The surface this antibody Fv covers on a PIN domain nuclease from Treponema sp. is formed by helices and their adjoining loops, with aromatic side chains lying among basic and polar ones.

Target: MIFVLDASAAFEVAFNRPRADKYRTLLMEADKIIAPHFYINEVSNVLSKYVRGGYINEQNAQLTLALMLQYVDEYEDSGENAVESLHEAIHLNHPAYDMYYFTLARRNAATLLTEDTALAQLAKEQGVFLA

Starting Fv: VH: EVQLQQSGPELVQPGASVKISCKTSGYILFIFYMHWVKQSHGKSLEWIGGIDRQDGETSYKQSFKDKATLTVDKSSSTAYMELNSLTSEDSAVYYCATYFYEYWGQGTLVTVSA VL: DILLTQSPAILSVSPGERVSFSCRASQSIDDDLHWFQQRINGSPRLLIEYASKSLSGIPSRFSGSGSGTDFTLTINSVESEDIADYYCQQSRQLPVTFGSGTKLEIK

Co-folded model of the target and the binder:
Amino acid sequence: MIFVLDASAAFEVAFNRPRADKYRTLLMEADKIIAPHFYINEVSNVLSKYVRGGYINEQNAQLTLALMLQYVDEYEDSGENAVESLHEAIHLNHPAYDMYYFTLARRNAATLLTEDTALAQLAKEQGVFLA
Amino acid sequence: EVQLQQSGPELVQPGASVKISCKTSGYILFIFYMHWVKQSHGKSLEWIGGIDRQDGETSYKQSFKDKATLTVDKSSSTAYMELNSLTSEDSAVYYCATYFYEYWGQGTLVTVSA
Amino acid sequence: DILLTQSPAILSVSPGERVSFSCRASQSIDDDLHWFQQRINGSPRLLIEYASKSLSGIPSRFSGSGSGTDFTLTINSVESEDIADYYCQQSRQLPVTFGSGTKLEIK
């Protein structure tokens, strides 16, 4: 089974948040885990907020970044689904950066892993597989 | 489930020291930071500092740098806060919390007798 | 240090009413604002993180909004179990700071 990993779900695993066990089990059973390159940007941004807020120190943030990048087996070039993602963002009235995850999942018949309730609801309505 | 169990209430004399413990139980794979928070009666919450449970690195609010000392014992999953040179202004409930503040200890009442 | 100003100090409402809590930051903190509930004799409980993200298990009647300097916690329909003090907290920079709190009372 192919999964598209959203940063929000990855943070559940990395920081053992309440739903970590759900995603950890799914990631262990996956045939392939994919994400758009934007995943890297999101992970970095969130970790920077965690350091500035005193949740983790910089060394731990760097180690966690390396770990979270290893969750993904293959990063997909956002240029390849950019037109489709822009179209869906306009049509579905949703931020374009989320549409890169959405369209990647649809293109690969993959299951989307996300804690973003708006994205999850949209995926359900549009027939994109959710975990 | 994650639980934080703090040591019991303390009644102490001015000038004394007290050491409060916070033991973590449950599944805690990546909880690196423990925060300590003071709440005086009828007042808001005040961050004292935090400690990285893995390497012992600390951060303190400036006003607490000479008042509080944070330490950890990795082998027992227990964090400690020592308060020195106690005065009546140190009478408060003290909490430990996980680094996202999603789990809190039950609080430790410290009363400094007049 | 970033100052968080909560207003009013006390909110007194009837069961079923909609209530809003205000938190204002002394400088922009983007969405690094969190809301806590503390019932009498209880520990603080995280309700909302990053301005608008509800934690798992928080009743849907609680919601948060705002960014920058002005933030709002809303309870759509107040229940008696919601009697508590409510605090905002910022994580934009150290030291972590909390607002002075707003007490919710039921008439």

HC and LC mark the antibody's heavy and light chains, and unmarked residues belong to the target. Numbering is sequential along each chain. The covered helices present F15, K49, Y50, R52, G53 and N60, while the loops supply N16 to R19 and G54 to N57. Each mutant is built on and compared with the incumbent, the best design so far. All structures and binding effects here come from computation rather than measurement.

Is LC D32Y, in CDR-L1, expected to increase affinity for the target?

Prediction: No; a large decrease is expected. LC D32 forms a salt bridge with K49, whereas the tyrosine mutant cannot be placed reliably on the target. Trading a small acid for a bulky neutral ring probably suits this basic patch poorly. The starting design remains the incumbent.

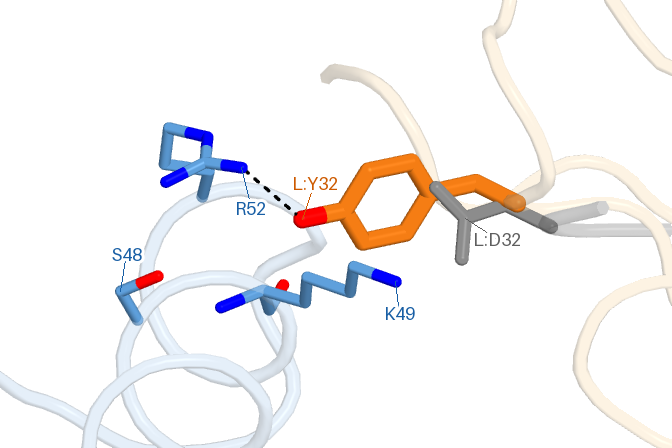
LC D32Y beside S48, K49 and R52, with the old side chain gray, the new one orange and target residues blue. Throughout, dashed lines are the polar contacts of just the one model drawn; only those that persist from model to model count as bonds in the text.

Do HC F32Q and HC Y33I in CDR-H1, together with LC D32E, compromise binding?

Prediction: They don't; they strengthen predicted binding, and this mutant becomes the incumbent. HC I33 keeps the tyrosine's packing against Y55 and I56, though not G54. HC residue 32 shifts from grazing N60 to grazing F15 and Y55. LC E32 rests against K49 without the former salt bridge, and HC Y27 loses its backbone hydrogen bond to N16. These contacts do not explain the gain, and no mutation can be credited alone.

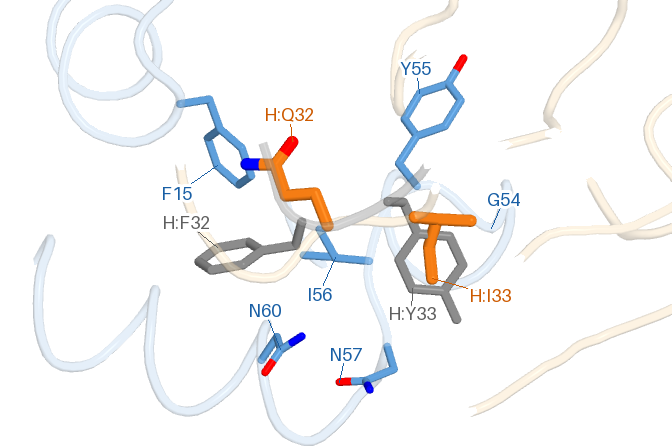
HC Y33I and HC F32Q with F15, G54, Y55, I56, N57 and N60.

Does binding rise after HC L29V in CDR-H1, with LC Y50I and LC S56A in CDR-L2?

Prediction: No, computed binding stays about flat, and the incumbent stands. HC V29 settles against N16, which the leucine only brushes, and HC D55 gains a hydrogen bond to N57. Meanwhile, LC I50 loses the ring's packing against the target's Y50, and LC A56 loosens the contact with P18. Gains and losses may cancel.

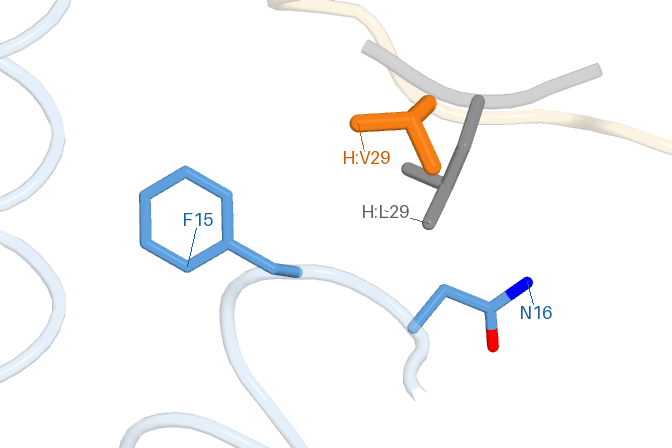
HC L29V beside F15 and N16.

Is HC I33V expected to increase affinity?

Prediction: No; essentially no change is expected, so isoleucine stays. Valine preserves the packing against Y55 and I56 and adds a backbone hydrogen bond with Y55, while HC D55 gains a bond to N57. Isoleucine's extra carbon appears dispensable.

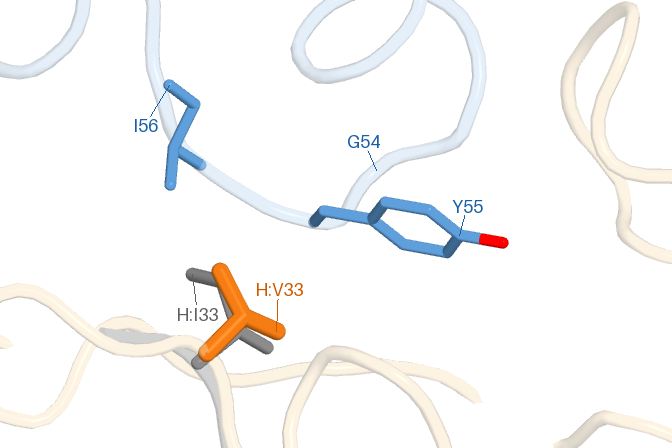
HC I33V with G54, Y55 and I56.

Does HC I31V, in CDR-H1, compromise binding?

Prediction: No, modelled binding is intact, though no better, and the incumbent is kept. Isoleucine lies against N60, which the shorter valine scarcely reaches. This contact between a hydrocarbon and a polar residue seems to contribute little.

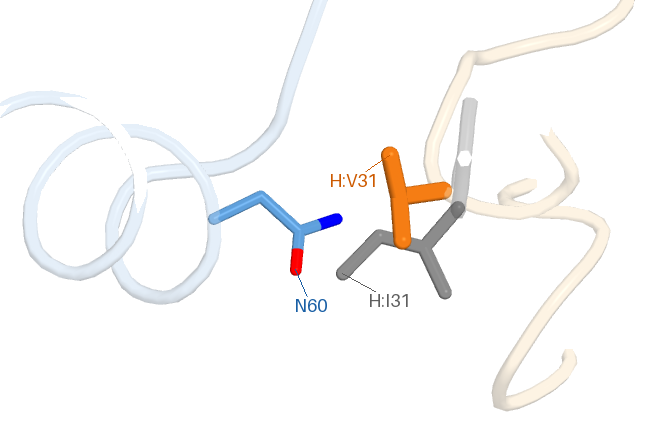
HC I31V beside N60.

Does binding rise after LC E49Q in the framework and LC S91R in CDR-L3?

Prediction: No, it is predicted to fall steeply, and both are dropped. In the incumbent, LC E49 forms a salt bridge with R17, while LC S91 hydrogen-bonds to the G53 backbone and to Y55, nestling against the latter. The mutant has no dependable bound structure. Neutralizing the acid, crowding the serine's site with arginine, or both could be responsible.

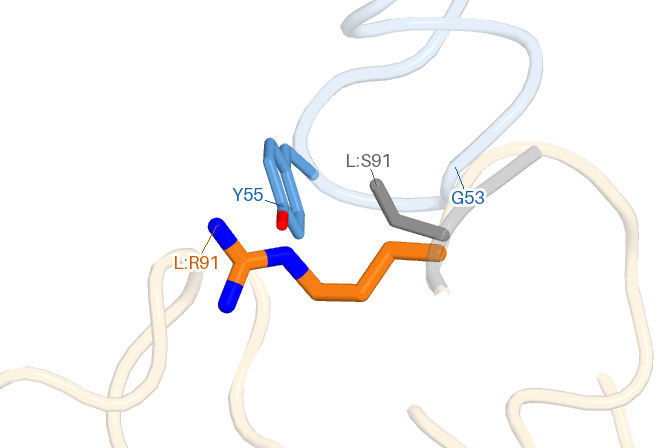
LC S91R laid onto the earlier design's pose, with G53 and Y55.

Is LC L94F, in CDR-L3, expected to increase affinity?

Prediction: No; a large decrease is expected, so leucine stays. LC L94 lies against G54, but with phenylalanine the binding mode becomes uncertain. Glycine has no side chain, so its partner fits directly against the backbone, where a rigid ring may lack room.

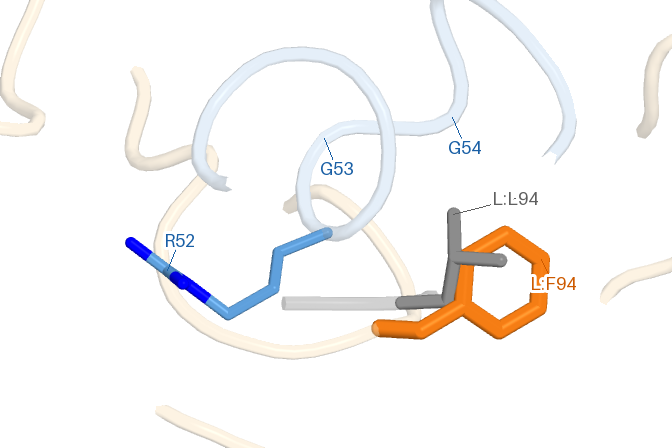
LC L94F with R52, G53 and G54.

Do HC Y99D, in CDR-H3, and LC S56Y compromise binding?

Prediction: No, predicted binding is about the same, and neither is carried forward. HC Y99 packs against F15 and hydrogen-bonds to its backbone, whereas aspartate contacts Y55 instead. LC Y56 extends the serine's contact with P18 to R19. Either both sites are tolerant, or the added ring offsets the lost one.

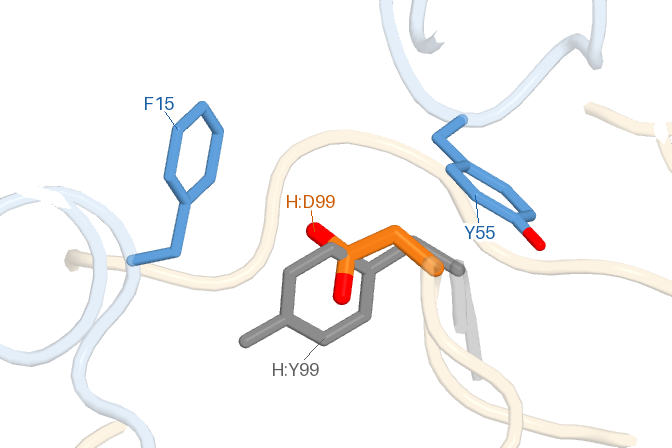
HC Y99D with F15 and Y55.

Does binding rise after HC I33L and HC Y99F?

Prediction: No, it stays roughly flat in the model, leaving the incumbent in place. Leucine covers Y55 and I56 as isoleucine does and adds a backbone hydrogen bond with Y55. Lacking a hydroxyl, HC F99 loses the bond to the F15 backbone but lies against F15 and R17. That bond again looks optional.

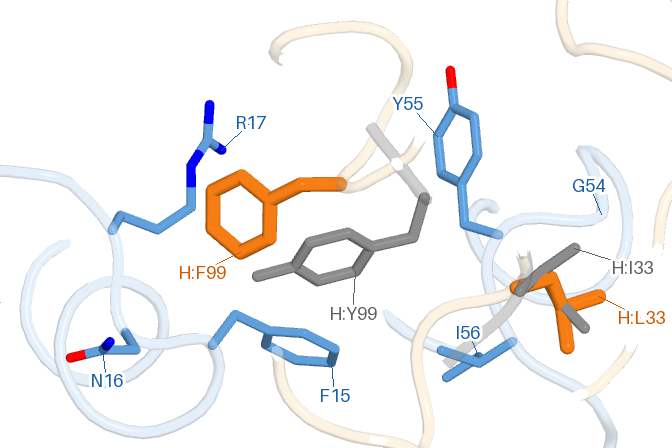
HC Y99F and HC I33L with F15 to R17 and G54 to I56.

Is HC E102D, in CDR-H3, expected to increase affinity?

Prediction: Yes, an increase is expected, and this mutant becomes the incumbent. The glutamate makes no lasting contact with the target, whereas aspartate forms a salt bridge with R17. The charge is unchanged, so the benefit probably comes from geometry: a side chain one carbon shorter holds its carboxylate where the arginine can meet it.

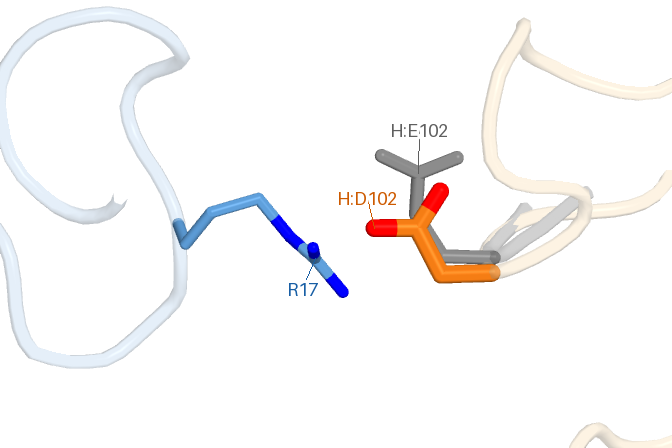
HC E102D beside R17.

Do HC L29I and HC I33Y compromise binding?

Prediction: Yes, predicted binding is severely compromised, and the incumbent stands. HC I29 only skims F15 and N16, where leucine packs, and the restored HC Y33 keeps Y55 but loses I56. Contacts from HC I31 to F15, HC D52 to N57 and LC S56 to P18 also disappear, although LC S91 regains its backbone bond with G53. The interface seems to shift, and either mutation could cause that.

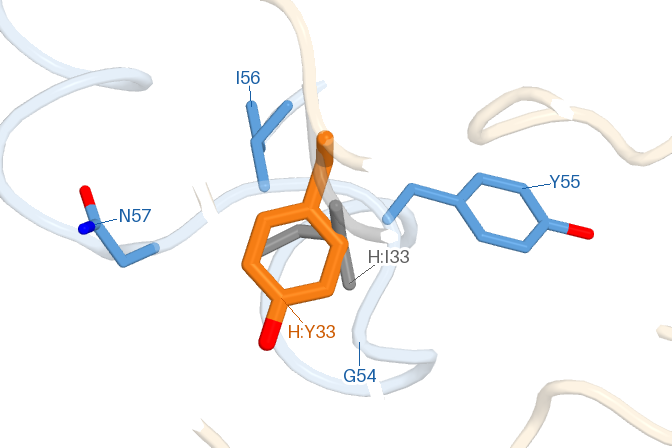
HC I33Y with G54, Y55, I56 and N57.

Does binding rise after HC F100V in CDR-H3, with LC S91N and LC L94V?

Prediction: No, computed binding falls sharply, and the mutant is discarded. HC F100 spans F15, R17, Y50 and Y55, but valine reaches only the tyrosines. LC V94 gives up leucine's packing against G53 and G54 and its backbone bond with R52. LC N91 keeps the Y55 contacts and bonds to G53, while hydrogen bonds elsewhere come and go. Lost hydrophobic packing is a plausible cause, though the mutations are not separated.

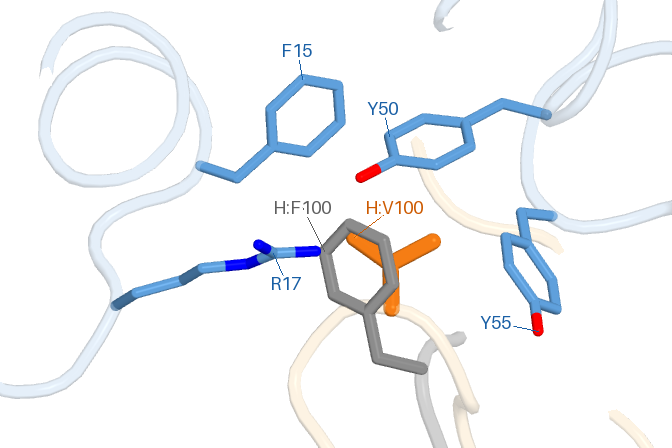
HC F100V with F15, R17, Y50 and Y55.

Are HC I33G and the CDR-L3 mutation LC R92Q expected to increase affinity?

Prediction: No; a large decrease is expected, and neither is kept. Glycine makes a backbone hydrogen bond with Y55 but forfeits isoleucine's packing against Y55 and I56. LC Q92 removes a positive charge near R52, which should ease repulsion. The missing HC side chain is therefore the likelier cause, although this pair cannot prove it.

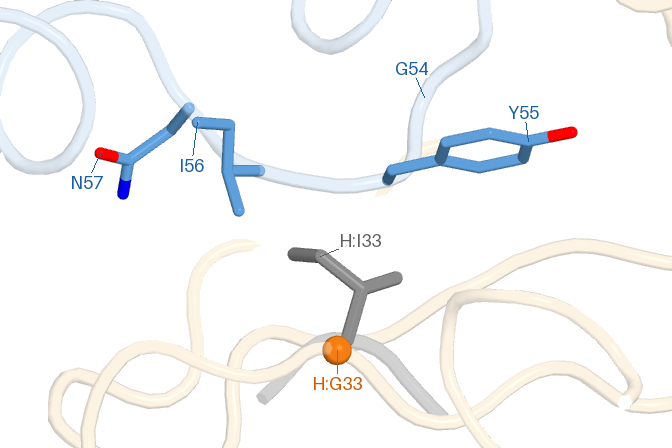
HC I33G with G54, Y55, I56 and N57.

Do HC Q32G and the CDR-H2 mutation HC D52N compromise binding?

Prediction: They don't; they greatly strengthen predicted binding, giving a new incumbent. HC G32 lightly touches Y55 and I56, where glutamine has no stable contact. Its neighbor HC I33 gains packing against G54 and a backbone hydrogen bond with Y55. HC N52 loses the aspartate's hydrogen bonds to N57 and N60, but HC Q54 picks up N60. HC I31 and HC Y99 shed some packing. Glycine may let CDR-H1 settle closer to the target loop, but the credit belongs to the pair.

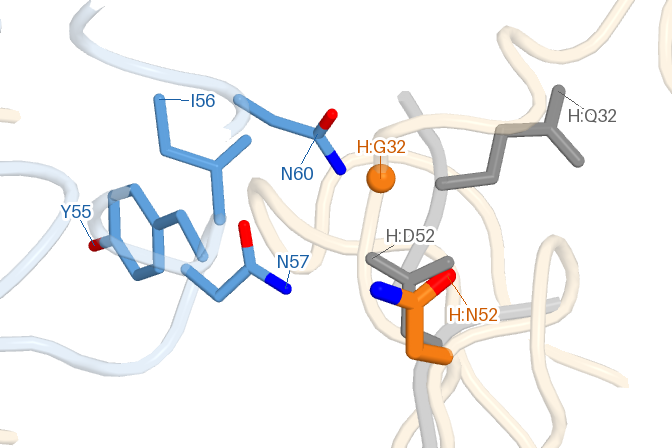
HC D52N and HC Q32G with Y55, I56, N57 and N60.

Does binding rise after HC Y27N, in CDR-H1?

Prediction: No, it is predicted to fall, so tyrosine stays. The ring rests against N16, which asparagine hardly touches, and LC S91 loses its backbone bond with G53. New contacts elsewhere with F15, N57 and N60 do not compensate. The broad ring may help steady this part of the interface.

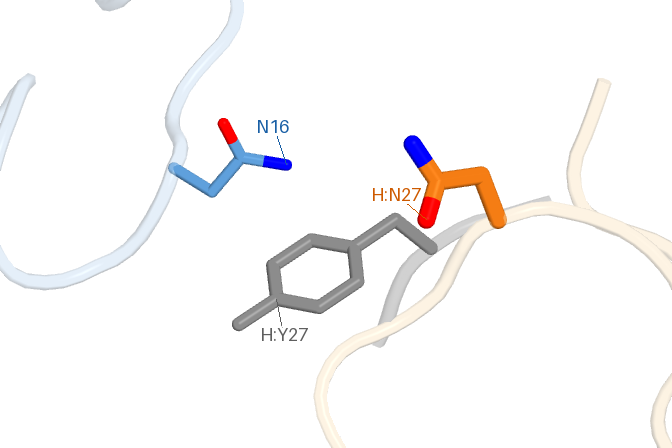
HC Y27N beside N16.

Are HC G32N, LC D30E in CDR-L1 and LC L94I expected to increase affinity?

Prediction: No; a large decrease is expected, and the incumbent stands. HC N32 loses glycine's light touch on Y55 and I56, HC I33 loses its G54 packing and Y55 backbone bond, and HC Q54 no longer bonds to N60. LC E30 newly grazes K49, and LC I94 still meets G54. The loss of contacts that arrived with HC G32 suggests that glycine matters, although isoleucine's different branching at LC 94 could also cost.

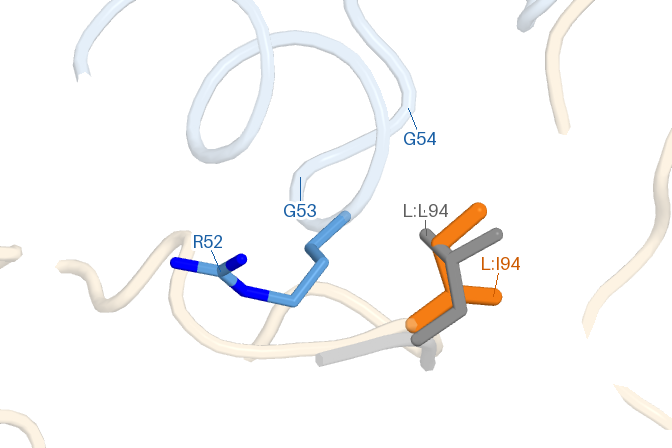
LC L94I with R52, G53 and G54.

Do HC L29F and the CDR-L2 mutation LC L55A compromise binding?

Prediction: Yes, modelled binding is compromised, and both are dropped. HC F29 loses leucine's packing against F15, and LC A55 loses a faint contact with R17. The salt bridge from LC E32 to R52 and the bond from HC Q54 to N60 also go. These losses apparently outweigh new contacts elsewhere with F15, N57 and N60.

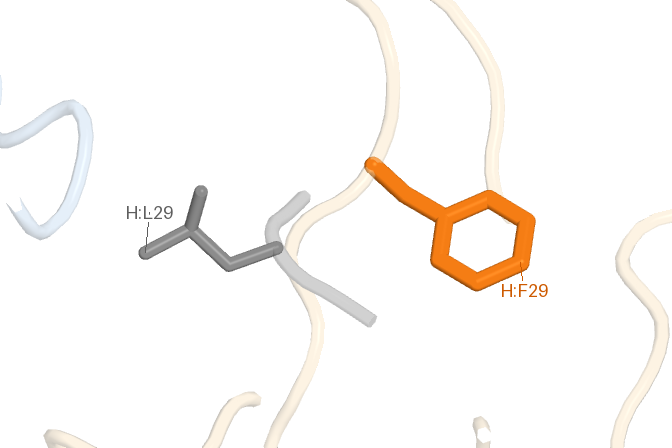
HC L29F, with the old binder laid onto the new pose and no target residue near enough to draw.

The best design overall carries HC F32G, HC Y33I, HC D52N, HC E102D and LC D32E. It is predicted to bind far better than the starting Fv, and its interface is modelled with confidence.

Final Fv: VH: EVQLQQSGPELVQPGASVKISCKTSGYILFIGIMHWVKQSHGKSLEWIGGINRQDGETSYKQSFKDKATLTVDKSSSTAYMELNSLTSEDSAVYYCATYFYDYWGQGTLVTVSA VL: DILLTQSPAILSVSPGERVSFSCRASQSIDDELHWFQQRINGSPRLLIEYASKSLSGIPSRFSGSGSGTDFTLTINSVESEDIADYYCQQSRQLPVTFGSGTKLEIK

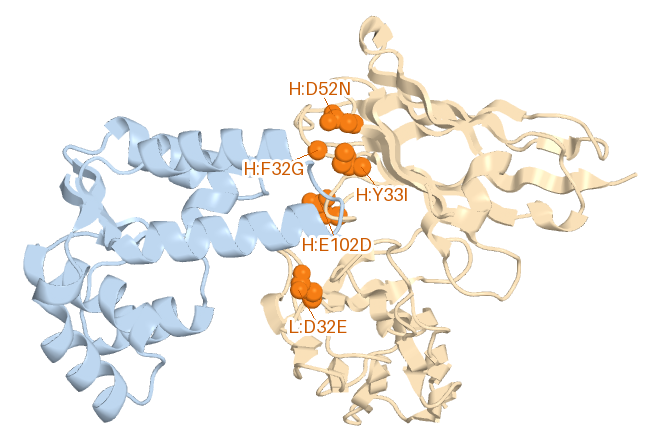
The final complex, with the target pale blue, the binder pale orange and side chains that differ from the start as orange spheres.

The predictions favor a close fit around the target's G53 to I56. HC 33 does best with an aliphatic side chain, with isoleucine, valine and leucine faring alike, and glycine at HC 32 is favored together with asparagine at HC 52. Leucine at LC 94 covers G54, a small serine at LC 91 meets G53 and Y55, and the ring of HC F100 links Y55 to F15, R17 and Y50. Tyrosine is preferred to asparagine at HC 27, against N16, whereas HC 31, HC 99 and LC 56 appear more tolerant.

Around this core, the predictions favor well-placed acids: aspartate at HC 102 and glutamate at LC 49 facing R17, and acids at LC 31 and LC 32 facing K49 and R52. They argue against the aromatic replacements at LC 32 and LC 94. Less directly, because the evidence comes from combined mutations, they also discourage glycine or tyrosine at HC 33, shrinking HC F100, enlarging LC S91 and neutralizing LC E49. Extra hydrogen bonds are no dependable substitute for lost packing.